# Mutating a nanobody against UPF0122 protein BM613_09180

The target was UPF0122 protein BM613_09180 from Sulfoacidibacillus.

Target sequence: MNAPWNTLETHLLFDYYGALLTERQQKVLAMRLFDDLSLTEVAQELEITRQAVHDLFHRTVEQLKDYEQKLGLIAADRRRKKILDELIERLRKEFSVTEEILEALRDVMQG

Starting nanobody, numbered sequentially along the chain: DVQLVESGGGLVQPGGSLRLSCAASESISRFLLMAWYRQGPGEQRELVAVIDNGDDTVYADSVKGRFTISRDNAKNMVYLLMSNLRPEDTAVYYCNRGRFDPWGQGTQVTVSS

Computed backbone of the complex, before any changes:
């Protein structure tokens, strides 16, 4: 089980919008999310205070949420995947398309 | 790899306008985001503007109302129209697709009185 700061939602936000962050923001999030470091461990690594790490991490996650509120790319991907899944189901039921073809279609459409 | 080439920078007086261009080696319609960044003397690179594949945009507060990001899928170009330029806008401007790709050369914008 991941630590409370290391959630699927935060990973998705970083995946979609992380490159829009400053290099310092990216480093803090990567250490917290990918290395699962505590605030104290990140503070030691970056040679700043634990409070500074906490404030930076919190503000950065809020910035990522604001990007999603304004751009909606995660929500759009969820809608597209839902539509694709429904289309695949109809193709399977109505046209006897082979699973090999359906898997190829899913790979192309989802990447 | 995607190649992105910035152009259109130059020397301009305060209050002037410039349009920056970003040419991509691949179709920009496939990118989720295109963004402009800038880096002034002795400063960290900062985000200026973002446009997504649905033409939604985000701007830094310092440029809101003065800069406009746009794209032209037919010409495979992303633009930054800069109006009412100030000395504080002096920087090297970079475009990127919101991924961890290498930075290009950028294009210098200098606003001097």
């Amino acid at each position: 089980m991941n630590a409370p700061w290391n959630t699927l939602e935060t990973h998705l936000l970083f995946d979609y919008y992380g490159a829009l962050l400053t290099e310092r923001q990216q480093k803090v999030l990567a250490m917290r999310l990918f290395d699962d470091l505590s605030l104290t461990e990140v503070a030691q690594e970056l040679e700043i205070t634990r409070q500074a790490v906490h404030d930076l991490f919190h503000r950065t996650v809020e910035q990522l949420k604001d990007y999603e509120q304004k751009l909606g790319l995660i929500a759009a991907d969820r809608r597209r995947k839902k539509i694709l899944d429904e289309l695949i189901e109809r193709l399977r039921k109505e046209f006897s398309v082979t699973e090999e073809i359906l898997e190829a279609l899913r790979d192309v459409m989802q990447g | 790899d995607v190649q992105l080439v910035e152009s259109g920078g130059g020397l301009v007086q305060p209050g002037g306008s410039l349009r920056l261009s970003c040419a991509a080696s691949e179709s920009i319609s496939r990118f989720l985001l295109m963004a402009w960044y800038r880096q002034g003397p002795g400063e960290q690179r900062e985000l200026v503007a973002v446009i997504d594949n649905g033409d939604d945009t985000v701007y830094a507060d310092s440029v809101k109302g003065r800069f406009t990001i746009s794209r032209d899928n037919a010409k495979n170009m992303v633009y930054l129209l800069m109006s009412n330029l100030r000395p504080e806008d002096t920087a090297v401007y970079y475009c990127n697709r919101g991924r961890f790709d290498p930075w290009g050369q950028g294009t210098q914008v200098t606003v001097s009185s």

All structures and effects on binding described here were computed, and none was measured.

## Trial 1: D52E and R99L

Binder D52, in CDR2, lay against target L71 and L73, while R99, in CDR3, only grazed target A19. The double mutant was a far poorer predicted binder than the starting design, which remained the incumbent. It could not be placed reliably on the target, so there were no new contacts to show which mutation was responsible.

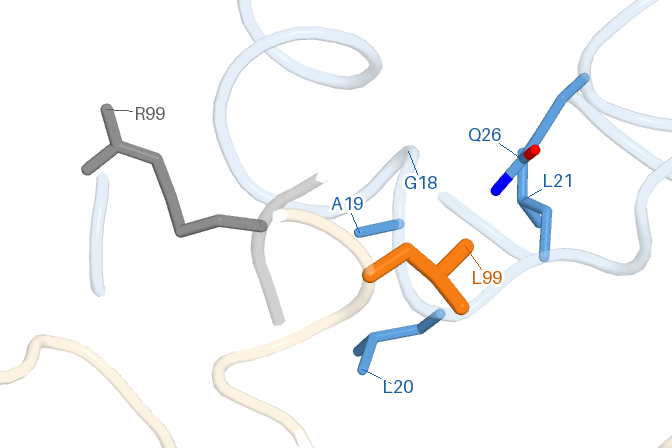
R99L overlaid on the incumbent's pose near target A19 and L20, with the old side chain gray, the new one orange and target residues blue. Throughout, dashed lines are the polar contacts of just the one model drawn; the text follows the consensus of the predictions, so the two can differ.

## Trial 2: L33I and D52F

Binder L33, in CDR1, touched target L20 and L73, and binder D52 shared the contact with L73. The predicted effect was strongly negative, and no dependable binding mode emerged. Either the earlier branching of isoleucine or the bulk of phenylalanine may have fitted these leucines badly.

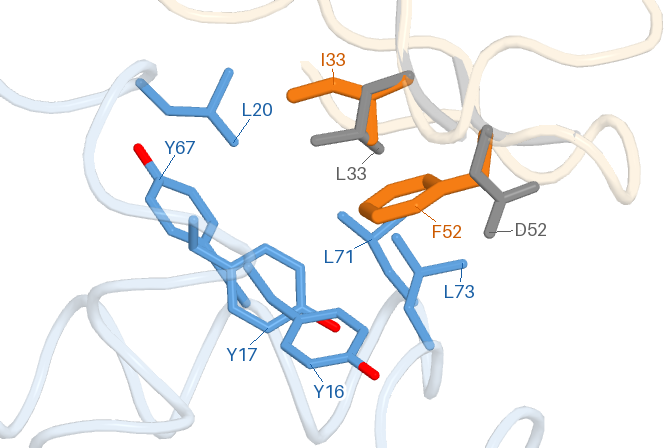
L33I and D52F superimposed on the incumbent's pose beside target L20, L71 and L73.

## Trial 3: V58A and R99Y

Binder V58, in CDR2, rested on target Y67, K70 and L71, and binder R99 brushed target A19. These mutations were expected to reduce affinity sharply. The resulting complex was uncertain, but alanine plausibly gave up useful hydrophobic contact, and the tyrosine may have contributed too.

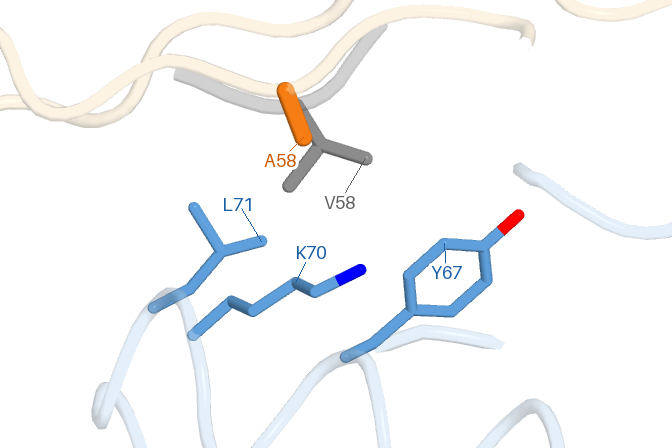
V58A overlaid on the incumbent's pose, facing target Y67, K70 and L71.

## Trial 4: L32F

Binder L32, in CDR1, contacted target Y16. With phenylalanine there, the nanobody was expected to be a much weaker binder. Its position on the target was poorly defined, perhaps because a broad, rigid ring was hard to accommodate at this site.

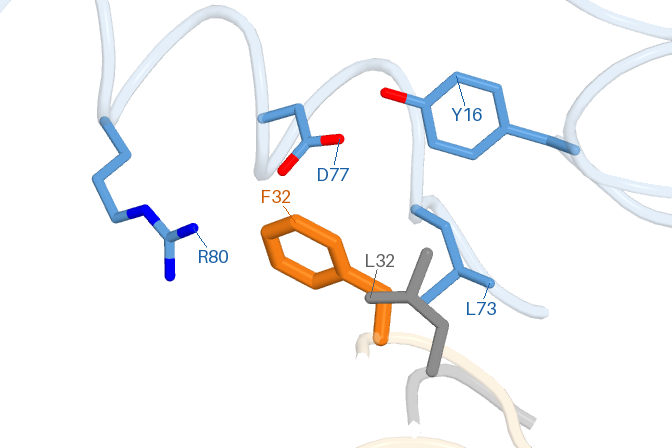
L32F with target Y16, L73, D77 and R80.

## Trial 5: G98A

Binder G98, in CDR3, made only glancing contact with target A19 and L20. Adding a methyl group had a large negative predicted effect and left no trustworthy pose. The loop may have passed too close to the target for a side chain, or needed a backbone shape that favors glycine.

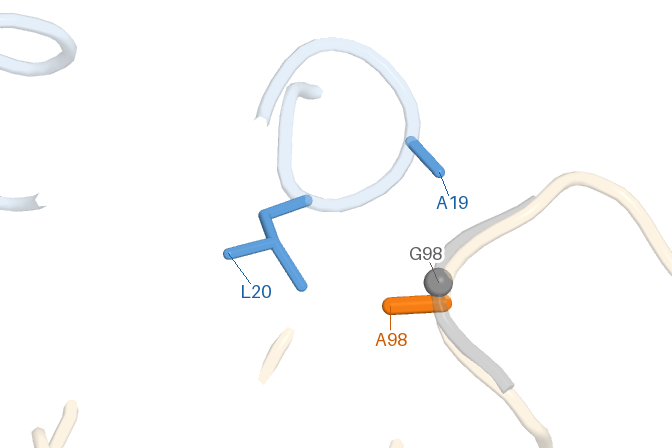
G98A next to target A19 and L20.

## Trial 6: L32I and D52Q

Binder L32 sat against target Y16, and binder D52 against target L71 and L73. The variant was a much poorer predicted binder. Without a reliable complex, the loss could not be traced to either the reshaped side chain at 32 or the longer one at 52.

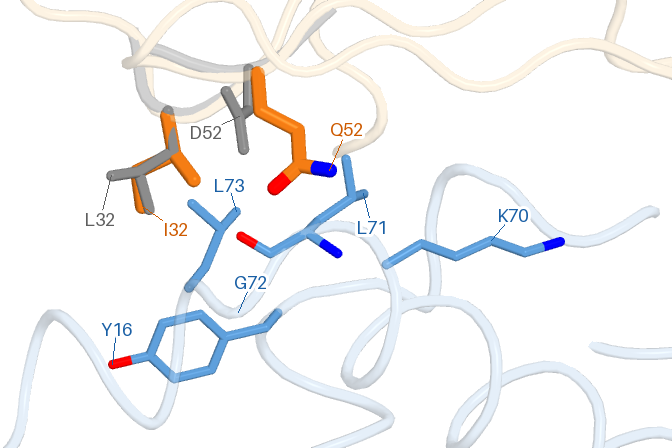
D52Q and L32I laid over the incumbent's pose near target Y16, L71 and L73.

## Trial 7: D52F and R99K

Phenylalanine again replaced binder D52 beside target L71 and L73, while lysine kept the positive charge of binder R99 at the edge of target A19. The pair was expected to reduce affinity greatly, and its placement was uncertain. Both variants carrying D52F had fared badly, which suggested limited room at 52, although that mutation was never tested alone.

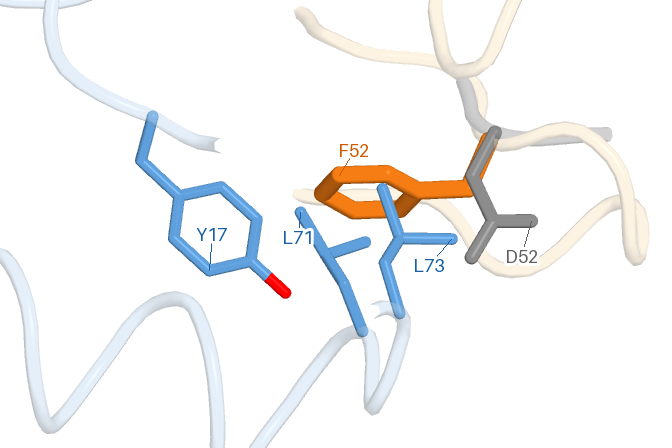
D52F overlaid on the incumbent's pose with target Y17, L71 and L73.

## Trial 8: D56W and F100Y

Binder D56, in CDR2, skimmed target K70 and L71, and binder F100, in CDR3, lay on target G18, A19 and Q26. The predicted effect was heavily negative, with no well-defined interface. Both side chains had grown, so crowding at either site was a possible cause.

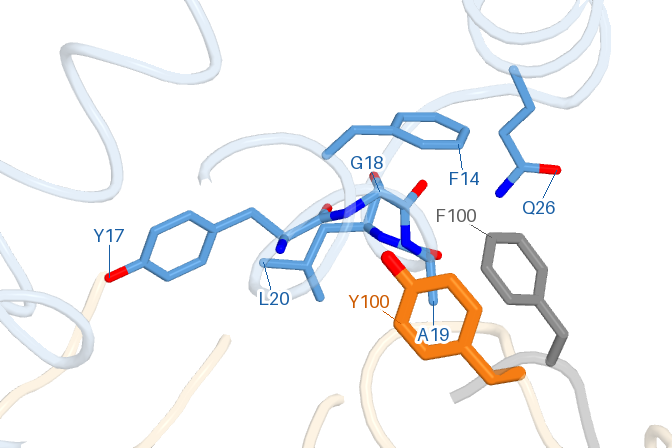
F100Y superimposed on the incumbent's pose among target G18, A19 and Q26.

## Trial 9: D52N and V58W

Both mutations fell in CDR2, where D52 touched target L71 and L73, and V58 touched target Y67, K70 and L71. The variant was a better predicted binder and became the incumbent.

Binder N52 formed a hydrogen bond to the backbone of target L71. Binder W58 kept the valine's partners and added a hydrogen bond to target D66. Elsewhere, binder L33 gained contact with target Y17 and binder V50 with target L71, while binder F100 lost target G18.

Asparagine is about the size of aspartate but is neutral and can donate hydrogen bonds, which probably suited this leucine-rich patch. Tryptophan offers a wide nonpolar face and a ring NH that can pair with a carboxylate. Their separate contributions were not isolated.

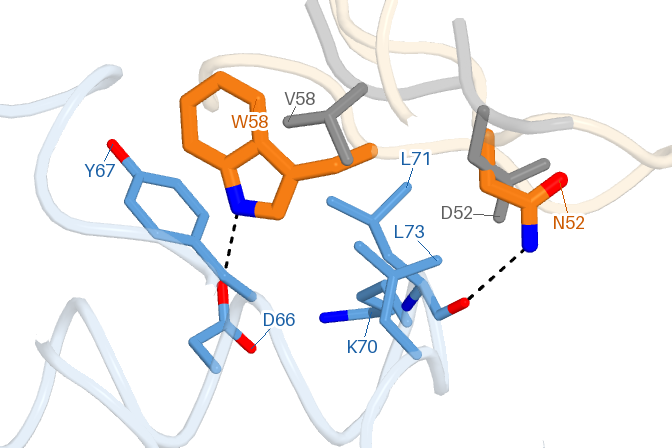
V58W and D52N with target D66, Y67, K70, L71 and L73.

## Trial 10: I51Y and W58G

Binder I51, in CDR2, had no consistent contact with the target, whereas W58 engaged target D66, Y67, K70 and L71. The mutant was expected to be a far weaker binder than the new incumbent and had no reliable pose. Removing the whole tryptophan side chain was the likeliest cause, though tyrosine at 51 could also have disturbed the loop.

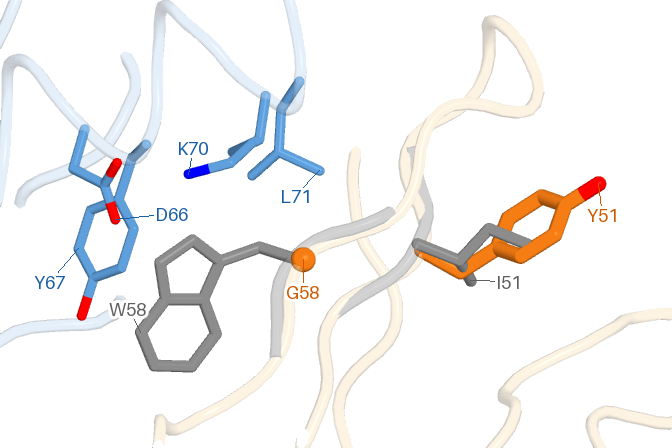
W58G and I51Y overlaid on the incumbent's pose with target D66, Y67, K70 and L71.

## Trial 11: L32R

In the incumbent, binder L32 now leaned on target L73. Arginine was expected to enhance affinity, and it was carried forward with N52 and W58.

R32 retained the contact with target L73 and formed a salt bridge with target D77. Its flexible hydrocarbon stem probably stood in for leucine while its charged tip reached the carboxylate. The phenylalanine and isoleucine tried earlier, on the starting design, could not have offered that pairing.

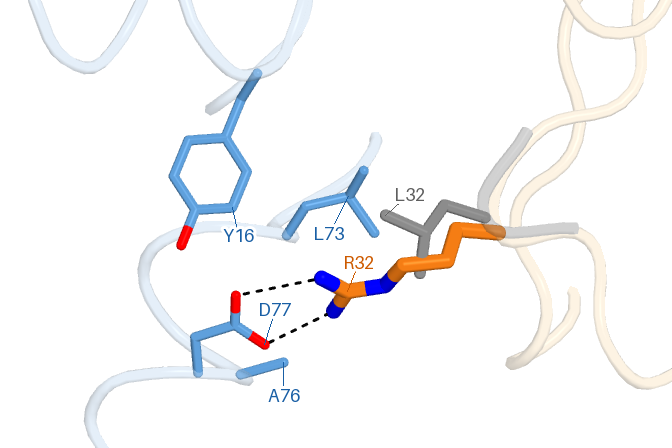
L32R beside target Y16, L73, A76 and D77.

## Trial 12: V50D

Binder V50, in CDR2, nestled against target L20 and L71. The predicted effect of aspartate was severely negative, and the binding mode became uncertain. Burying a charge against leucines probably cost hydration with no polar partner to compensate.

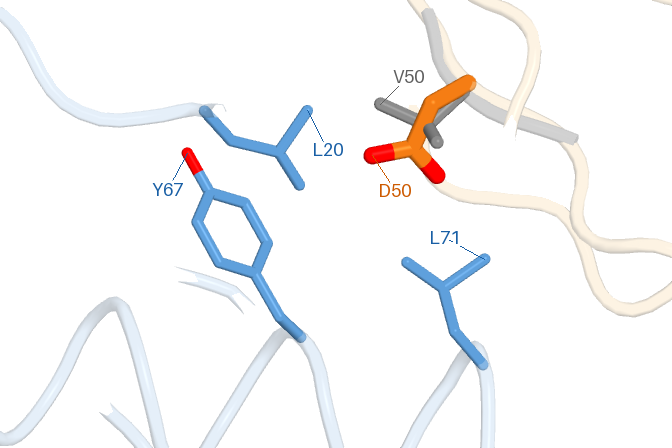
V50D laid over the incumbent's pose near target L20, Y67 and L71.

## Trial 13: V50F

This mutation kept binder position 50 hydrophobic but enlarged the side chain facing target L20 and L71. It gave a far poorer predicted binder that could not be placed with confidence. Taken with V50D, this suggested a snug nonpolar site with room for valine but not for a ring.

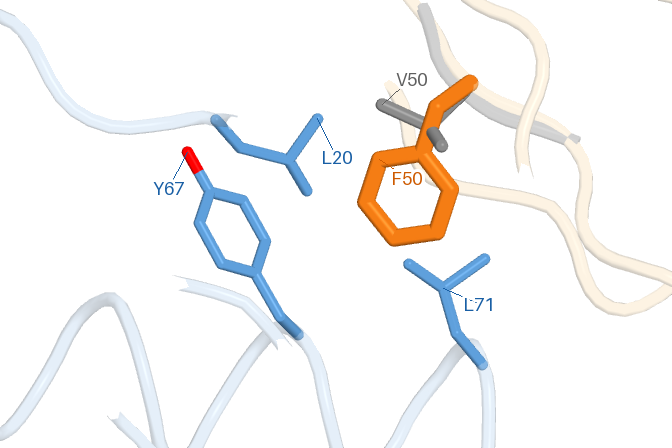
V50F overlaid on the incumbent's pose near target L20, Y67 and L71.

## Trial 14: R99N and D101E

In the incumbent's CDR3, R99 rested against target A19, and D101 made no lasting contact with the target. The predicted effect was positive, so both mutations joined the incumbent.

Binder N99 made a backbone-to-backbone hydrogen bond with target A19 and also bonded to the backbone of target L21. Binder E101 still had no steady partner. The short amide may have let the loop settle against the target's main chain. The leucine, tyrosine and lysine tried earlier lack that group, but each had come with another mutation. The contacts pointed to N99, although an indirect contribution from E101 could not be excluded.

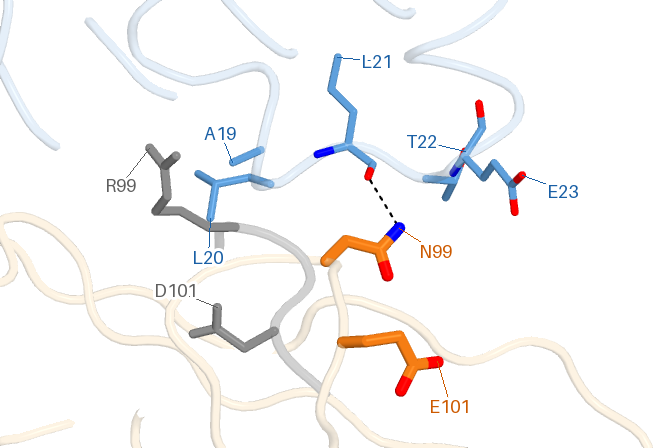
R99N and D101E near target A19, L20 and L21, with the previous binder laid onto the new pose.

## Trial 15: N52S and D56N

Binder N52 was hydrogen-bonded to the backbone of target L71, and binder D56 lay against that same leucine. Predicted affinity was essentially unchanged, and the incumbent stayed.

S52 only brushed target L71 and L73, but N56 now bonded to the L71 backbone, and binder R32 picked up contact with target Y16. The hydrogen bond had in effect moved along CDR2, which may have offset its loss at 52.

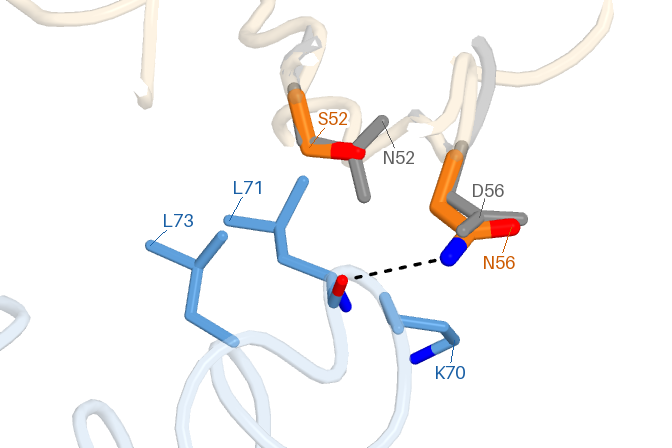
D56N and N52S with target K70, L71 and L73.

## Trial 16: V50F and T57V

Binder V50 contacted target L20 and L71, while T57, also in CDR2, grazed target K70 and L71. The variant was expected to be a much weaker binder, and no dependable complex emerged. V50F alone had already produced a large loss, so it probably sufficed here, and T57V did not rescue it.

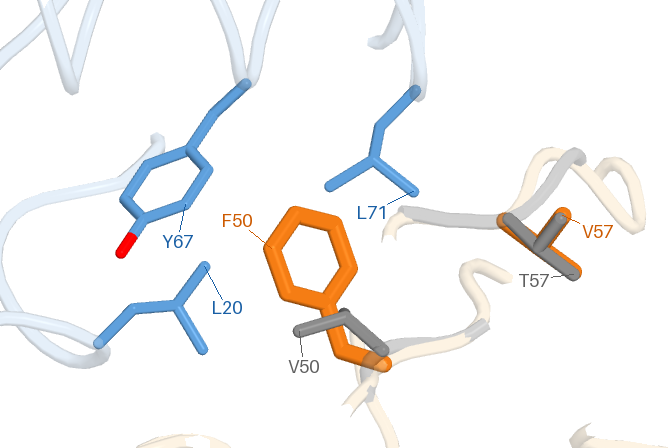
V50F and T57V superimposed on the incumbent's pose with target L20, Y67 and L71.

## Trial 17: D56N

Binder D56, lying against target L71, was mutated this time with N52 left in place. The predicted effect was about neutral, and the mutation was not kept. N56 touched L71 without the hydrogen bond seen in trial 15, possibly because N52 already occupied that backbone site. The negative charge at 56 appeared to matter little.

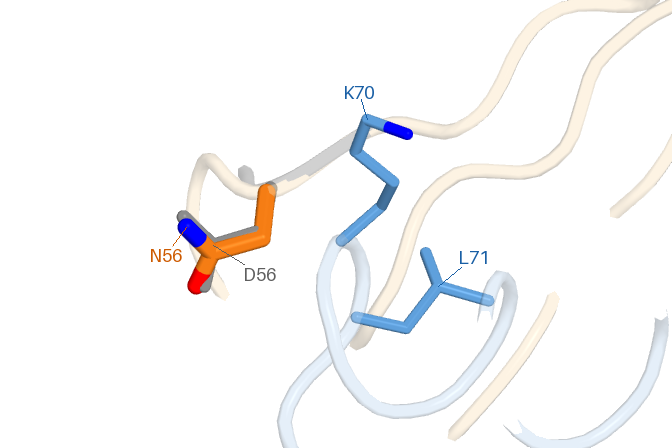
D56N beside target K70 and L71.

## The design with L32R, D52N, V58W, R99N and D101E

The best design came from trial 14. It was a far better predicted binder than the start, with a confidently modelled interface.

Final sequence: DVQLVESGGGLVQPGGSLRLSCAASESISRFRLMAWYRQGPGEQRELVAVINNGDDTWYADSVKGRFTISRDNAKNMVYLLMSNLRPEDTAVYYCNRGNFEPWGQGTQVTVSS

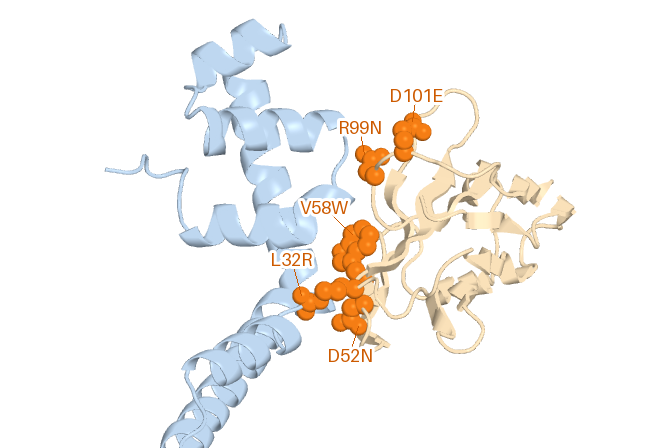
The whole final complex, with the target pale blue, the binder pale orange and the side chains that differ from the start as orange spheres.

The predictions favored a close-fitting hydrophobic center, with binder L33, framework L47 and V50 covering target Y17, L20, Y67, L71 and L73, and binder F100 resting on target A19. Around it, they favored side chains that combined nonpolar contact with a polar bond: tryptophan at 58 reaching target D66, and arginine at 32 reaching target D77 despite the nearby like charge of target R80.

They also favored small neutral amides facing the target's backbone, at binder 52 for target L71 and at binder 99 for target A19 and L21, although neither was tested alone. Binder position 56 accepted aspartate or asparagine.

The clearest things to avoid, by these predictions, were a negative charge or a bulky ring at binder 50, phenylalanine at 32 and even a methyl group at 98. Shrinking 58 or enlarging 52 also looked unfavorable, but that evidence came only from paired mutations.